# Minibinder mutations against a chytrid NTF2-related export protein

The target was the NTF2-related export protein from Chytridiomycetes.

Target sequence: MGDVAQLIDVTSRAAENFVATYYKMFDRQRHVLPQMYKDTSAIVWNGNALSGVEQYQQFCLKLPVTDHDVQSVDGQPVVPPGTTDPTRSQILVTVTGNVRYGDERDVKPFQQTFVLCPDPDPSRKGTYFVGSDIFRFI

Starting binder: MDLETYRRMRRALEEFLNEEDFEEFVREVLEDGNYSLSEKILLIAIYQSAQVAIRAAIRELDEEFERSRRRRRRRRRR

Co-folded model of the target and the binder:
Amino acid sequence: MGDVAQLIDVTSRAAENFVATYYKMFDRQRHVLPQMYKDTSAIVWNGNALSGVEQYQQFCLKLPVTDHDVQSVDGQPVVPPGTTDPTRSQILVTVTGNVRYGDERDVKPFQQTFVLCPDPDPSRKGTYFVGSDIFRFI
Amino acid sequence: MDLETYRRMRRALEEFLNEEDFEEFVREVLEDGNYSLSEKILLIAIYQSAQVAIRAAIRELDEEFERSRRRRRRRRRR
Repeated sequence: MGDVAQLIDVTSRAAENFVATYYKMFDRQRHVLPQMYKDTSAIVWNGNALSGVEQYQQFCLKLPVTDHDVQSVDGQPVVPPGTTDPTRSQILVTVTGNVRYGDERDVKPFQQTFVLCPDPDPSRKGTYFVGSDIFRFI
Repeated sequence: MDLETYRRMRRALEEFLNEEDFEEFVREVLEDGNYSLSEKILLIAIYQSAQVAIRAAIRELDEEFERSRRRRRRRRRR
């Protein structure tokens, strides 16, 4: 397996792990998710910008109980020019699936895109945060 | 926040943290001969990010409860 293919494979596995945990958290312990965001995070929900962690948190609390069913996950490294170190890259994660709200019978198909960034906070060294999050019903 | 609510919420977060068996995941990644050390660090870092978020939520819950307890003490009639 070549270097590019191996990096893509590792990044895809990382993306799958993130997505599995993210939606489990969203559906079961949603109040935790703001801890994965920063005030600098770019958050867009169906074309509506959410500014800062507090606004994201209030948005999440207003949603009914959710049940996410993920159908596809794609991960891709976003590497700064001049580096091949995967621990320094950002990760572009794209997701498709269906979400059901509350007791509604119908599911809503969705797409969500994340950019995961290495966390500069010394107390969180070696972890990632959500730098960009774009959600849309399709 | 009263003590019963605090205990219930804290237990739920601890149970969620335990379901994400971090030590087993790390062992499996380190034993995989197909990945370089840098790649293993990436996989572990992504998984660890959720763990750190949950632990941070627990710390905030503990702090909220402590603030609530201090307010109740200050309002006692003595």

All structures and effects on binding described here came from computational prediction, and none was measured in the laboratory.

## Binder helix 3 and the surface it crosses

The first step was A53K, at a binder helix 3 alanine that lay against target Q35. It was predicted to be strongly deleterious, and the starting binder remained the working design. The variant could not be placed on the target with confidence, so its contacts were unknown. A long, charged side chain may not fit where a methyl group had sufficed.

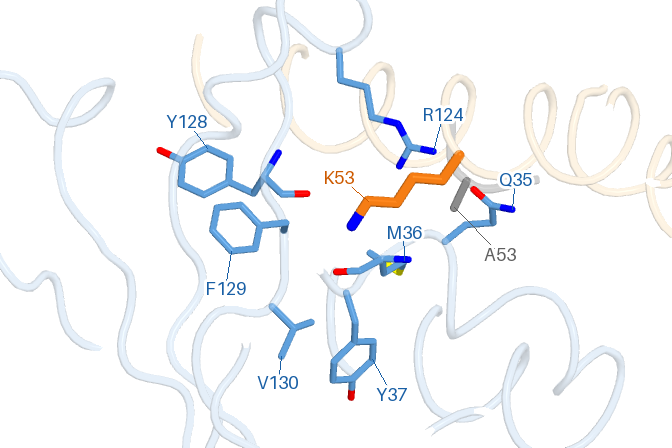
A53K laid onto the earlier design's pose near target Q35 and M36, with the old side chain gray, the new one orange and target residues blue. The close-ups each come from a single predicted structure, whose polar contacts are dashed; some don't hold up in repeat predictions, and the text doesn't count them.

Q48R replaced a binder glutamine that rested on target T127. The modelled interaction got stronger, and the variant became the working design. R48 kept the T127 contact and added a hydrogen bond to the backbone of target K125. Arginine's reach and hydrogen-bond donors probably suited the exposed backbone of this loop.

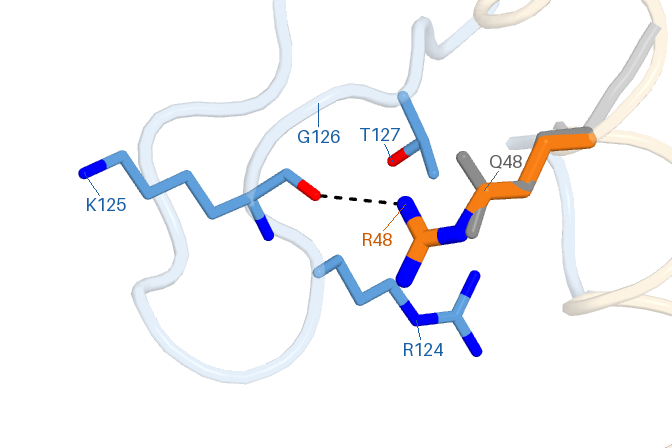
Q48R beside target K125, G126 and T127.

Binder A50, which only grazed target T21, M25 and M36, was next changed by A50F. This was predicted to strengthen binding and was carried forward. The ring packed against target F18, T21, Y22, M25 and M36, while binder S49 and A53 also gained contact with M36. Phenylalanine appeared to fill a largely hydrophobic pocket that alanine had left vacant.

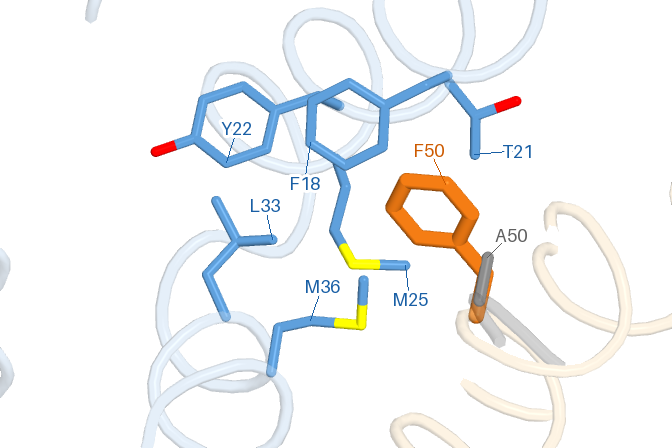
A50F among target F18, T21, Y22, M25 and M36.

A56R lengthened a binder side chain that touched target Q35. The mutation was predicted to be neutral and was not retained. R56 stayed on Q35, reached target R124 and hydrogen-bonded to target S123. Repulsion between the two arginines may have offset the added contacts.

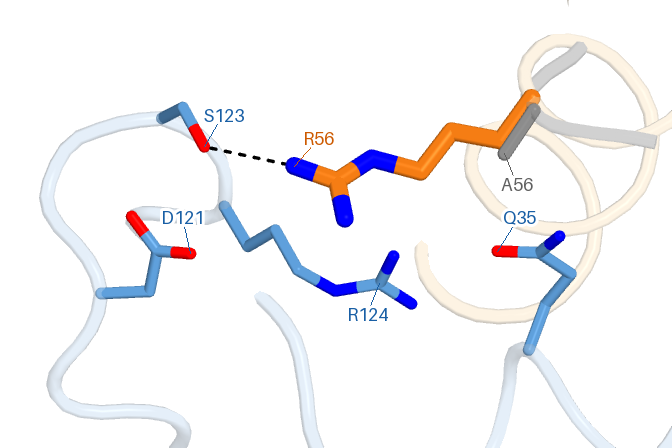
A56R near target Q35, S123 and R124.

The next step combined L42S/Y47T/S49I/A56Q. Binder L42 had contacted target V10 and Y128, Y47 had contacted N17, and A56 had contacted Q35; S49 had touched M36 and hydrogen-bonded to the Y128 backbone. The variant scored far below the working design and was discarded. S42 and T47 scarcely reached the target, and Q56 remained on Q35. I49 packed against target F18, M36, Y128 and F129 but had no hydroxyl for the backbone bond. Lost packing and the lost bond were both plausible causes, which this step could not separate.

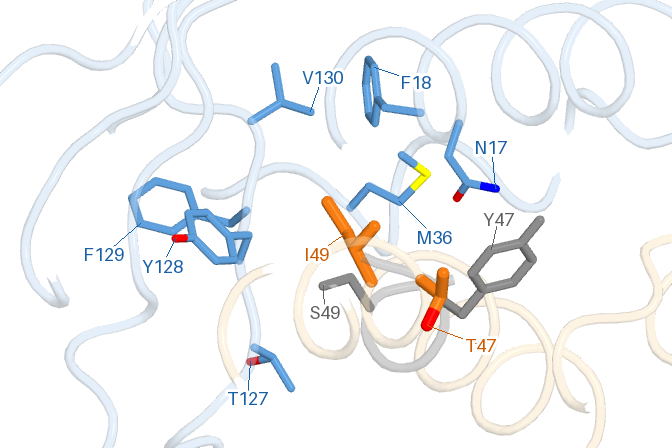
S49I and Y47T with target N17, F18, M36 and Y128.

## Binder helices 1 and 2, and the middle of helix 3

In F16N/F22H/F25A/R48L, binder F16 had covered target K24, M25, R28 and Q29, and F25 had rested on N17. F22 had no persistent target contact, and R48 only brushed T127 in this model. The set was computed to be unfavorable and was dropped. N16 contacted only target Q29, now with a hydrogen bond; H22 and A25 made no stable contact, and L48 skimmed T127. Reduced aromatic packing may have contributed, as may changes within the binder's own fold.

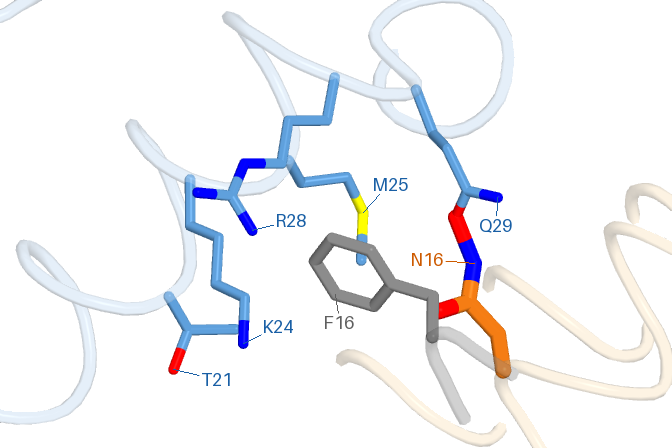
F16N facing target K24, M25, R28 and Q29.

F50L altered the binder residue seated among target F18, T21, Y22, M25 and M36. The modelled interaction got much weaker, so F50 stayed. Leucine kept the other pocket contacts but missed Y22, and binder S49 and Y47 lost their packing on target M36 and N17, respectively. Hydrophobicity alone seemed insufficient without the size and flat shape of the ring.

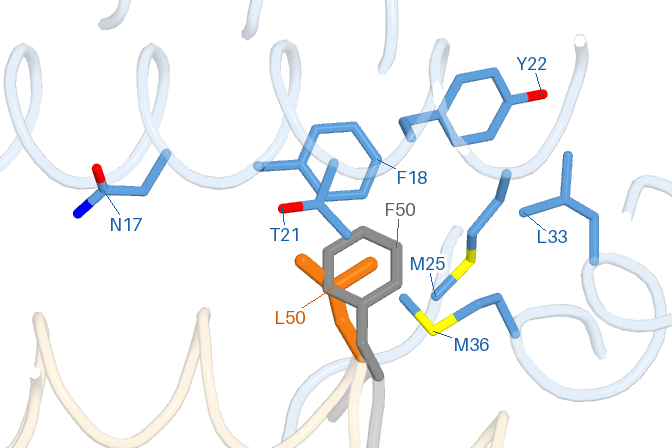
F50L with target F18, T21, Y22, M25 and M36.

F22S/R48T/F50I/A56T changed the same pocket residue together with binder F22, which lacked a lasting target contact, R48 at the edge of target T127, and A56 on target Q35. The combination was predicted to weaken binding greatly and was rejected. I50 reached only target T21 and M36, while the other new residues had much the same contacts as their predecessors. An underfilled pocket would agree with F50L, although the blame could not be assigned to one mutation.

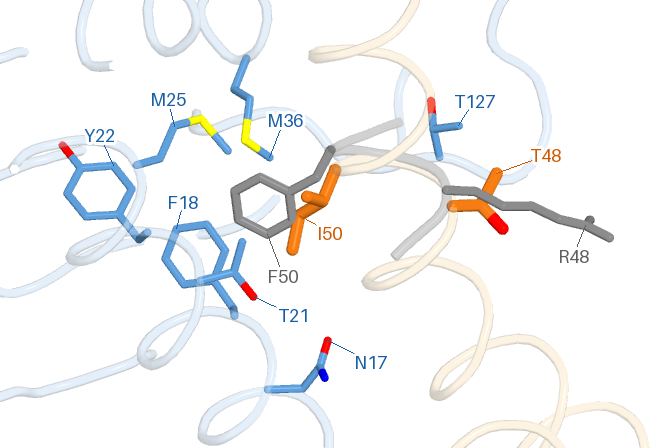
F50I and R48T with target F18, T21, Y22, M36 and T127.

A45L enlarged a binder residue lying on target Y128. It scored below the working design, which kept alanine. L45 added contacts with target T87 and G126, but further along the helix, binder I46, Y47 and S49 lost packing on target A14, N17 and M36, respectively. The extra bulk may have nudged helix 3 out of its preferred position.

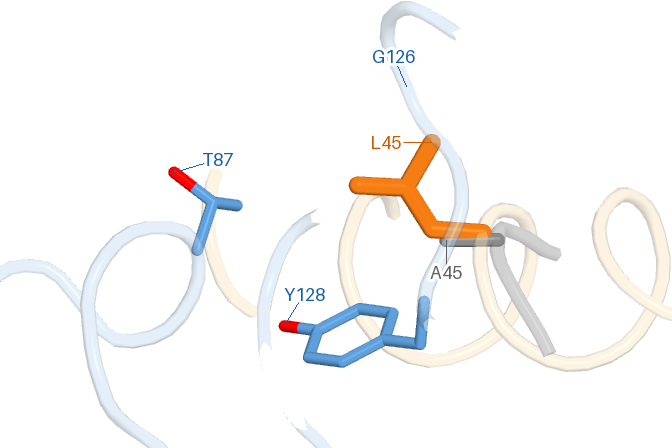
A45L beside target T87, G126 and Y128.

Y47K exchanged the binder tyrosine that leaned on target N17. The mutation was predicted to be beneficial and entered the working design. K47 formed a hydrogen bond to target T21, although binder L42 and I46 lost contact with target V10 and A14, respectively. A flexible side chain ending in a hydrogen-bond donor probably matched this polar patch better than the ring did.

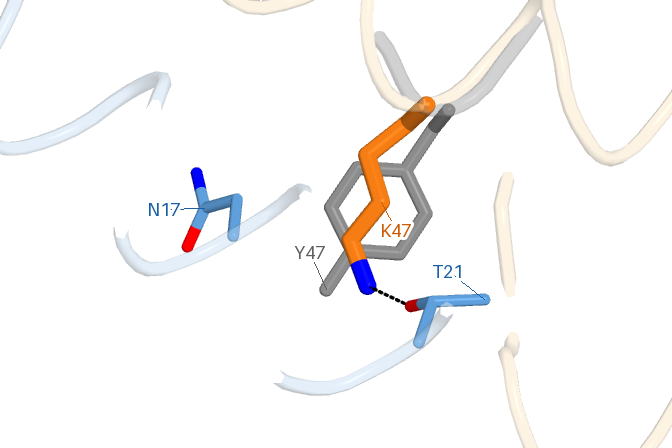
Y47K next to target N17 and T21.

The following step introduced I46V/A56R/A57S/R75P. Binder I46 had packed against target F18 and Y128, A56 against Q35, and A57 against V32, whereas R75 had no consistent target contact. The variant scored above the working design, and all four mutations were carried forward. V46, R56 and S57 kept the same partners, with R56 again close to the like charge of target R124, and P75 stayed off the interface. Binder E20 gained packing on target T21, and S49 on Y128. These modest changes did not clearly explain the result, and A56R alone had earlier been predicted neutral.

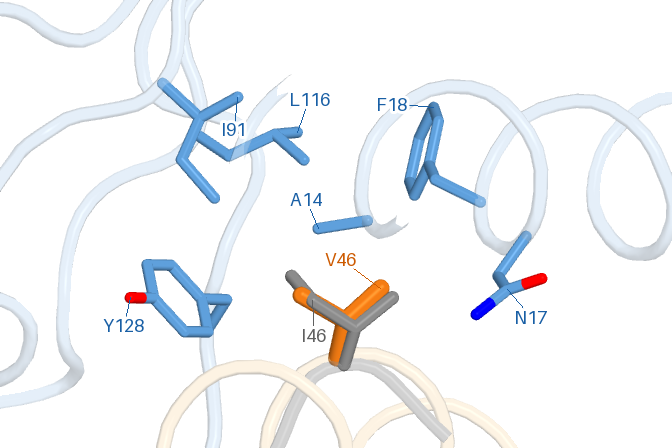
I46V with target A14, F18, I91 and Y128.

V46L then enlarged the new binder valine, which touched target F18 and Y128. It was computed to be unfavorable, and valine was retained. L46 contacted target A14, I91 and Y128 but no longer F18, and binder S49 lost its packing on Y128. The site may prefer a β-branched side chain, since both valine and isoleucine had reached F18.

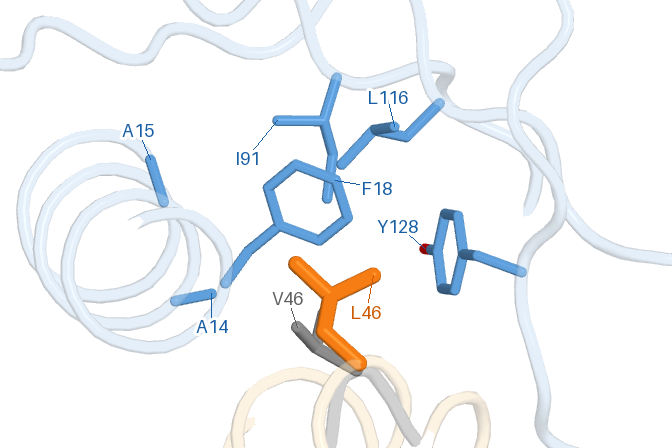
V46L among target A14, F18, I91 and Y128.

## Contacts along the target's N-terminal helix and near Q35

F25S removed the binder helix 2 ring that lay on target N17. This was predicted to be highly deleterious and was not adopted. S25 made a backbone hydrogen bond to target R13, but binder E20 lost its contact with target T21 and its salt bridge to K24, and binder Y35 came away from R13. Such scattered losses suggested that F25 helped to position neighboring parts of the binder. The earlier set containing F25A had suffered less, however, so the size of the effect may depend on the substitute or its context.

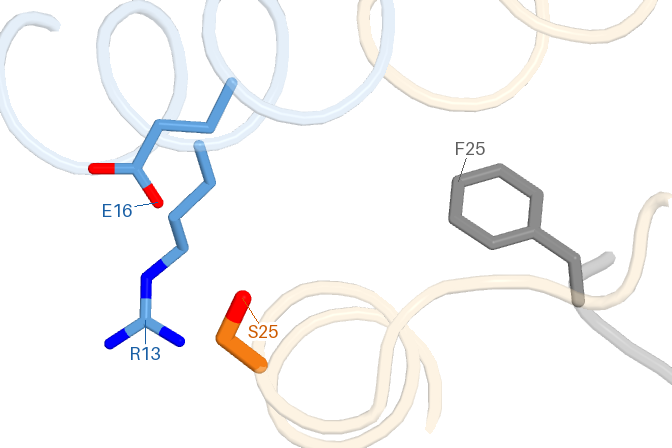
F25S near target R13 and E16, with the old binder laid onto the new pose.

A53V returned to the binder alanine, which now touched target Q35 and M36. The modelled interaction got weaker, and the working design was unchanged. V53 added target V32 to those contacts, but binder helix 1 lost contacts elsewhere, including the salt bridge from E19 to target R28. Together with A53K, this suggested that there was little room here for anything larger than alanine.

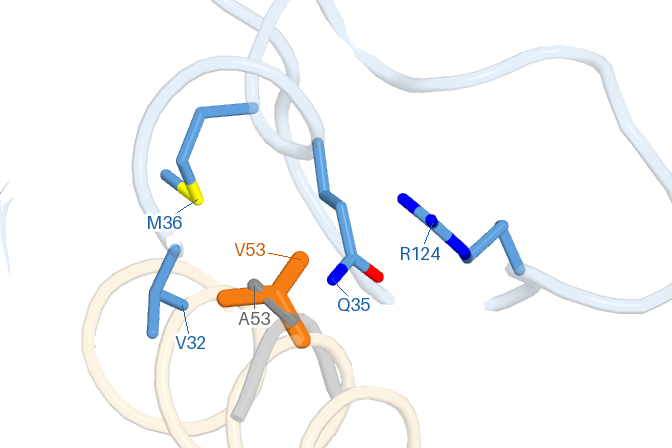
A53V against target V32, Q35 and M36.

K47E reversed the charge of the binder lysine, which packed on target N17 and hydrogen-bonded to T21. It was predicted to weaken binding and was set aside. E47 made only glancing contact with either residue, and binder E19 again lost its salt bridge to target R28. Glutamate, shorter and normally unable to donate a hydrogen bond, apparently could not take over the lysine's role.

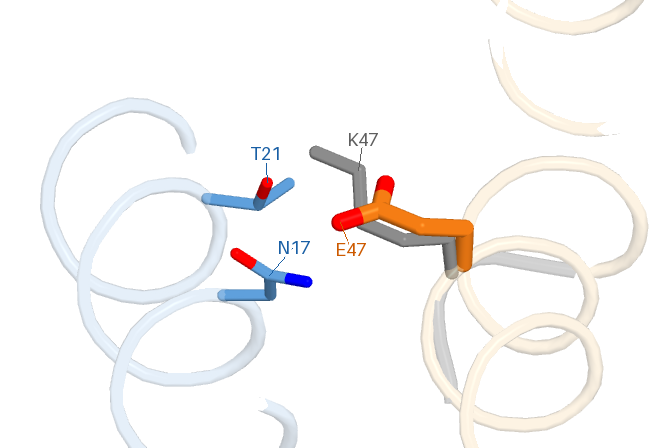
K47E facing target N17 and T21.

K47L placed a nonpolar residue at the same binder position, beside target N17 and T21. This variant also scored below the working design, leaving lysine in place. L47 retained the N17 packing but could not hydrogen-bond to T21, and binder E20 lost its own bond to T21. Both substitutions were consistent with a preference for a long hydrogen-bond donor.

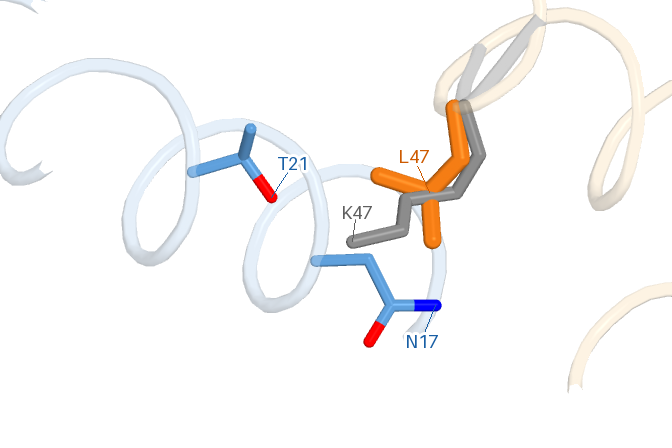
K47L facing target N17 and T21.

E20Q/D32E/Y35R/E60S altered several polar contacts. Binder E20 had bonded to target T21 and K24, D32 had paired with R13, and E60 had hydrogen-bonded to Q35; Y35 had hydrogen-bonded to D9 while packing on V10 and R13. The combination was computed to be unfavorable and was not kept. Q20 and S60 had no stable target contact, whereas E32 preserved the R13 salt bridge. R35 formed a salt bridge with target D9 but sat near the positive R13. The lost bonds and this repulsion may together have outweighed the new ion pair.

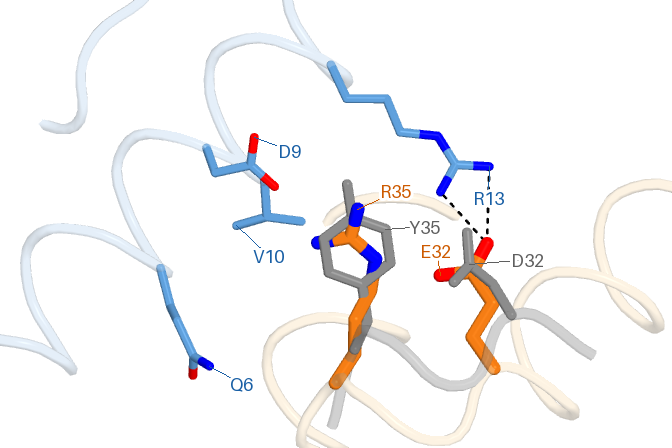
Y35R and D32E with target Q6, D9, V10 and R13.

## The interface as a whole

The best design carried I46V/Y47K/Q48R/A50F/A56R/A57S/R75P. It scored far above the starting binder, and its interface was predicted with confidence.

Final binder: MDLETYRRMRRALEEFLNEEDFEEFVREVLEDGNYSLSEKILLIAVKRSFQVAIRRSIRELDEEFERSRRRRRRPRRR

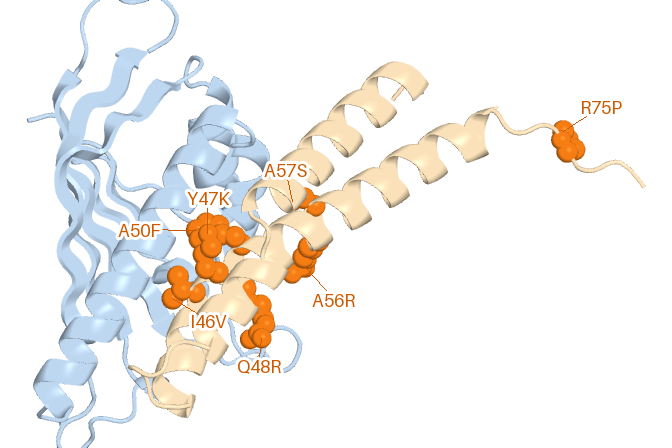
The final complex, with the target pale blue, the binder pale orange and side chains that differ from the start shown as orange spheres.

The predictions favored an interface centered on binder helix 3, with phenylalanine at position 50 filling the pocket of target F18, T21, Y22, M25 and M36. Around it they favored alanine at 45 and 53 and valine over leucine at 46. Long hydrogen-bond donors were preferred at binder positions 47 and 48: lysine for target T21, and arginine for the target loop backbone, which it met at G126 in the final model. Binder F25 was also favored, beside target N17.

Support for binder F16, L42 and S49, and for the polar contacts of E20, Y35 and E60, was less direct because they were changed only in combinations. Salt bridges from binder E19, E20 and D32 to target R28, K24 and R13 completed the final model. The predictions argued against smaller aliphatic residues at binder position 50, added bulk at 45 or 53, glutamate or leucine at 47, and serine at 25, even where the new side chain gained contacts of its own.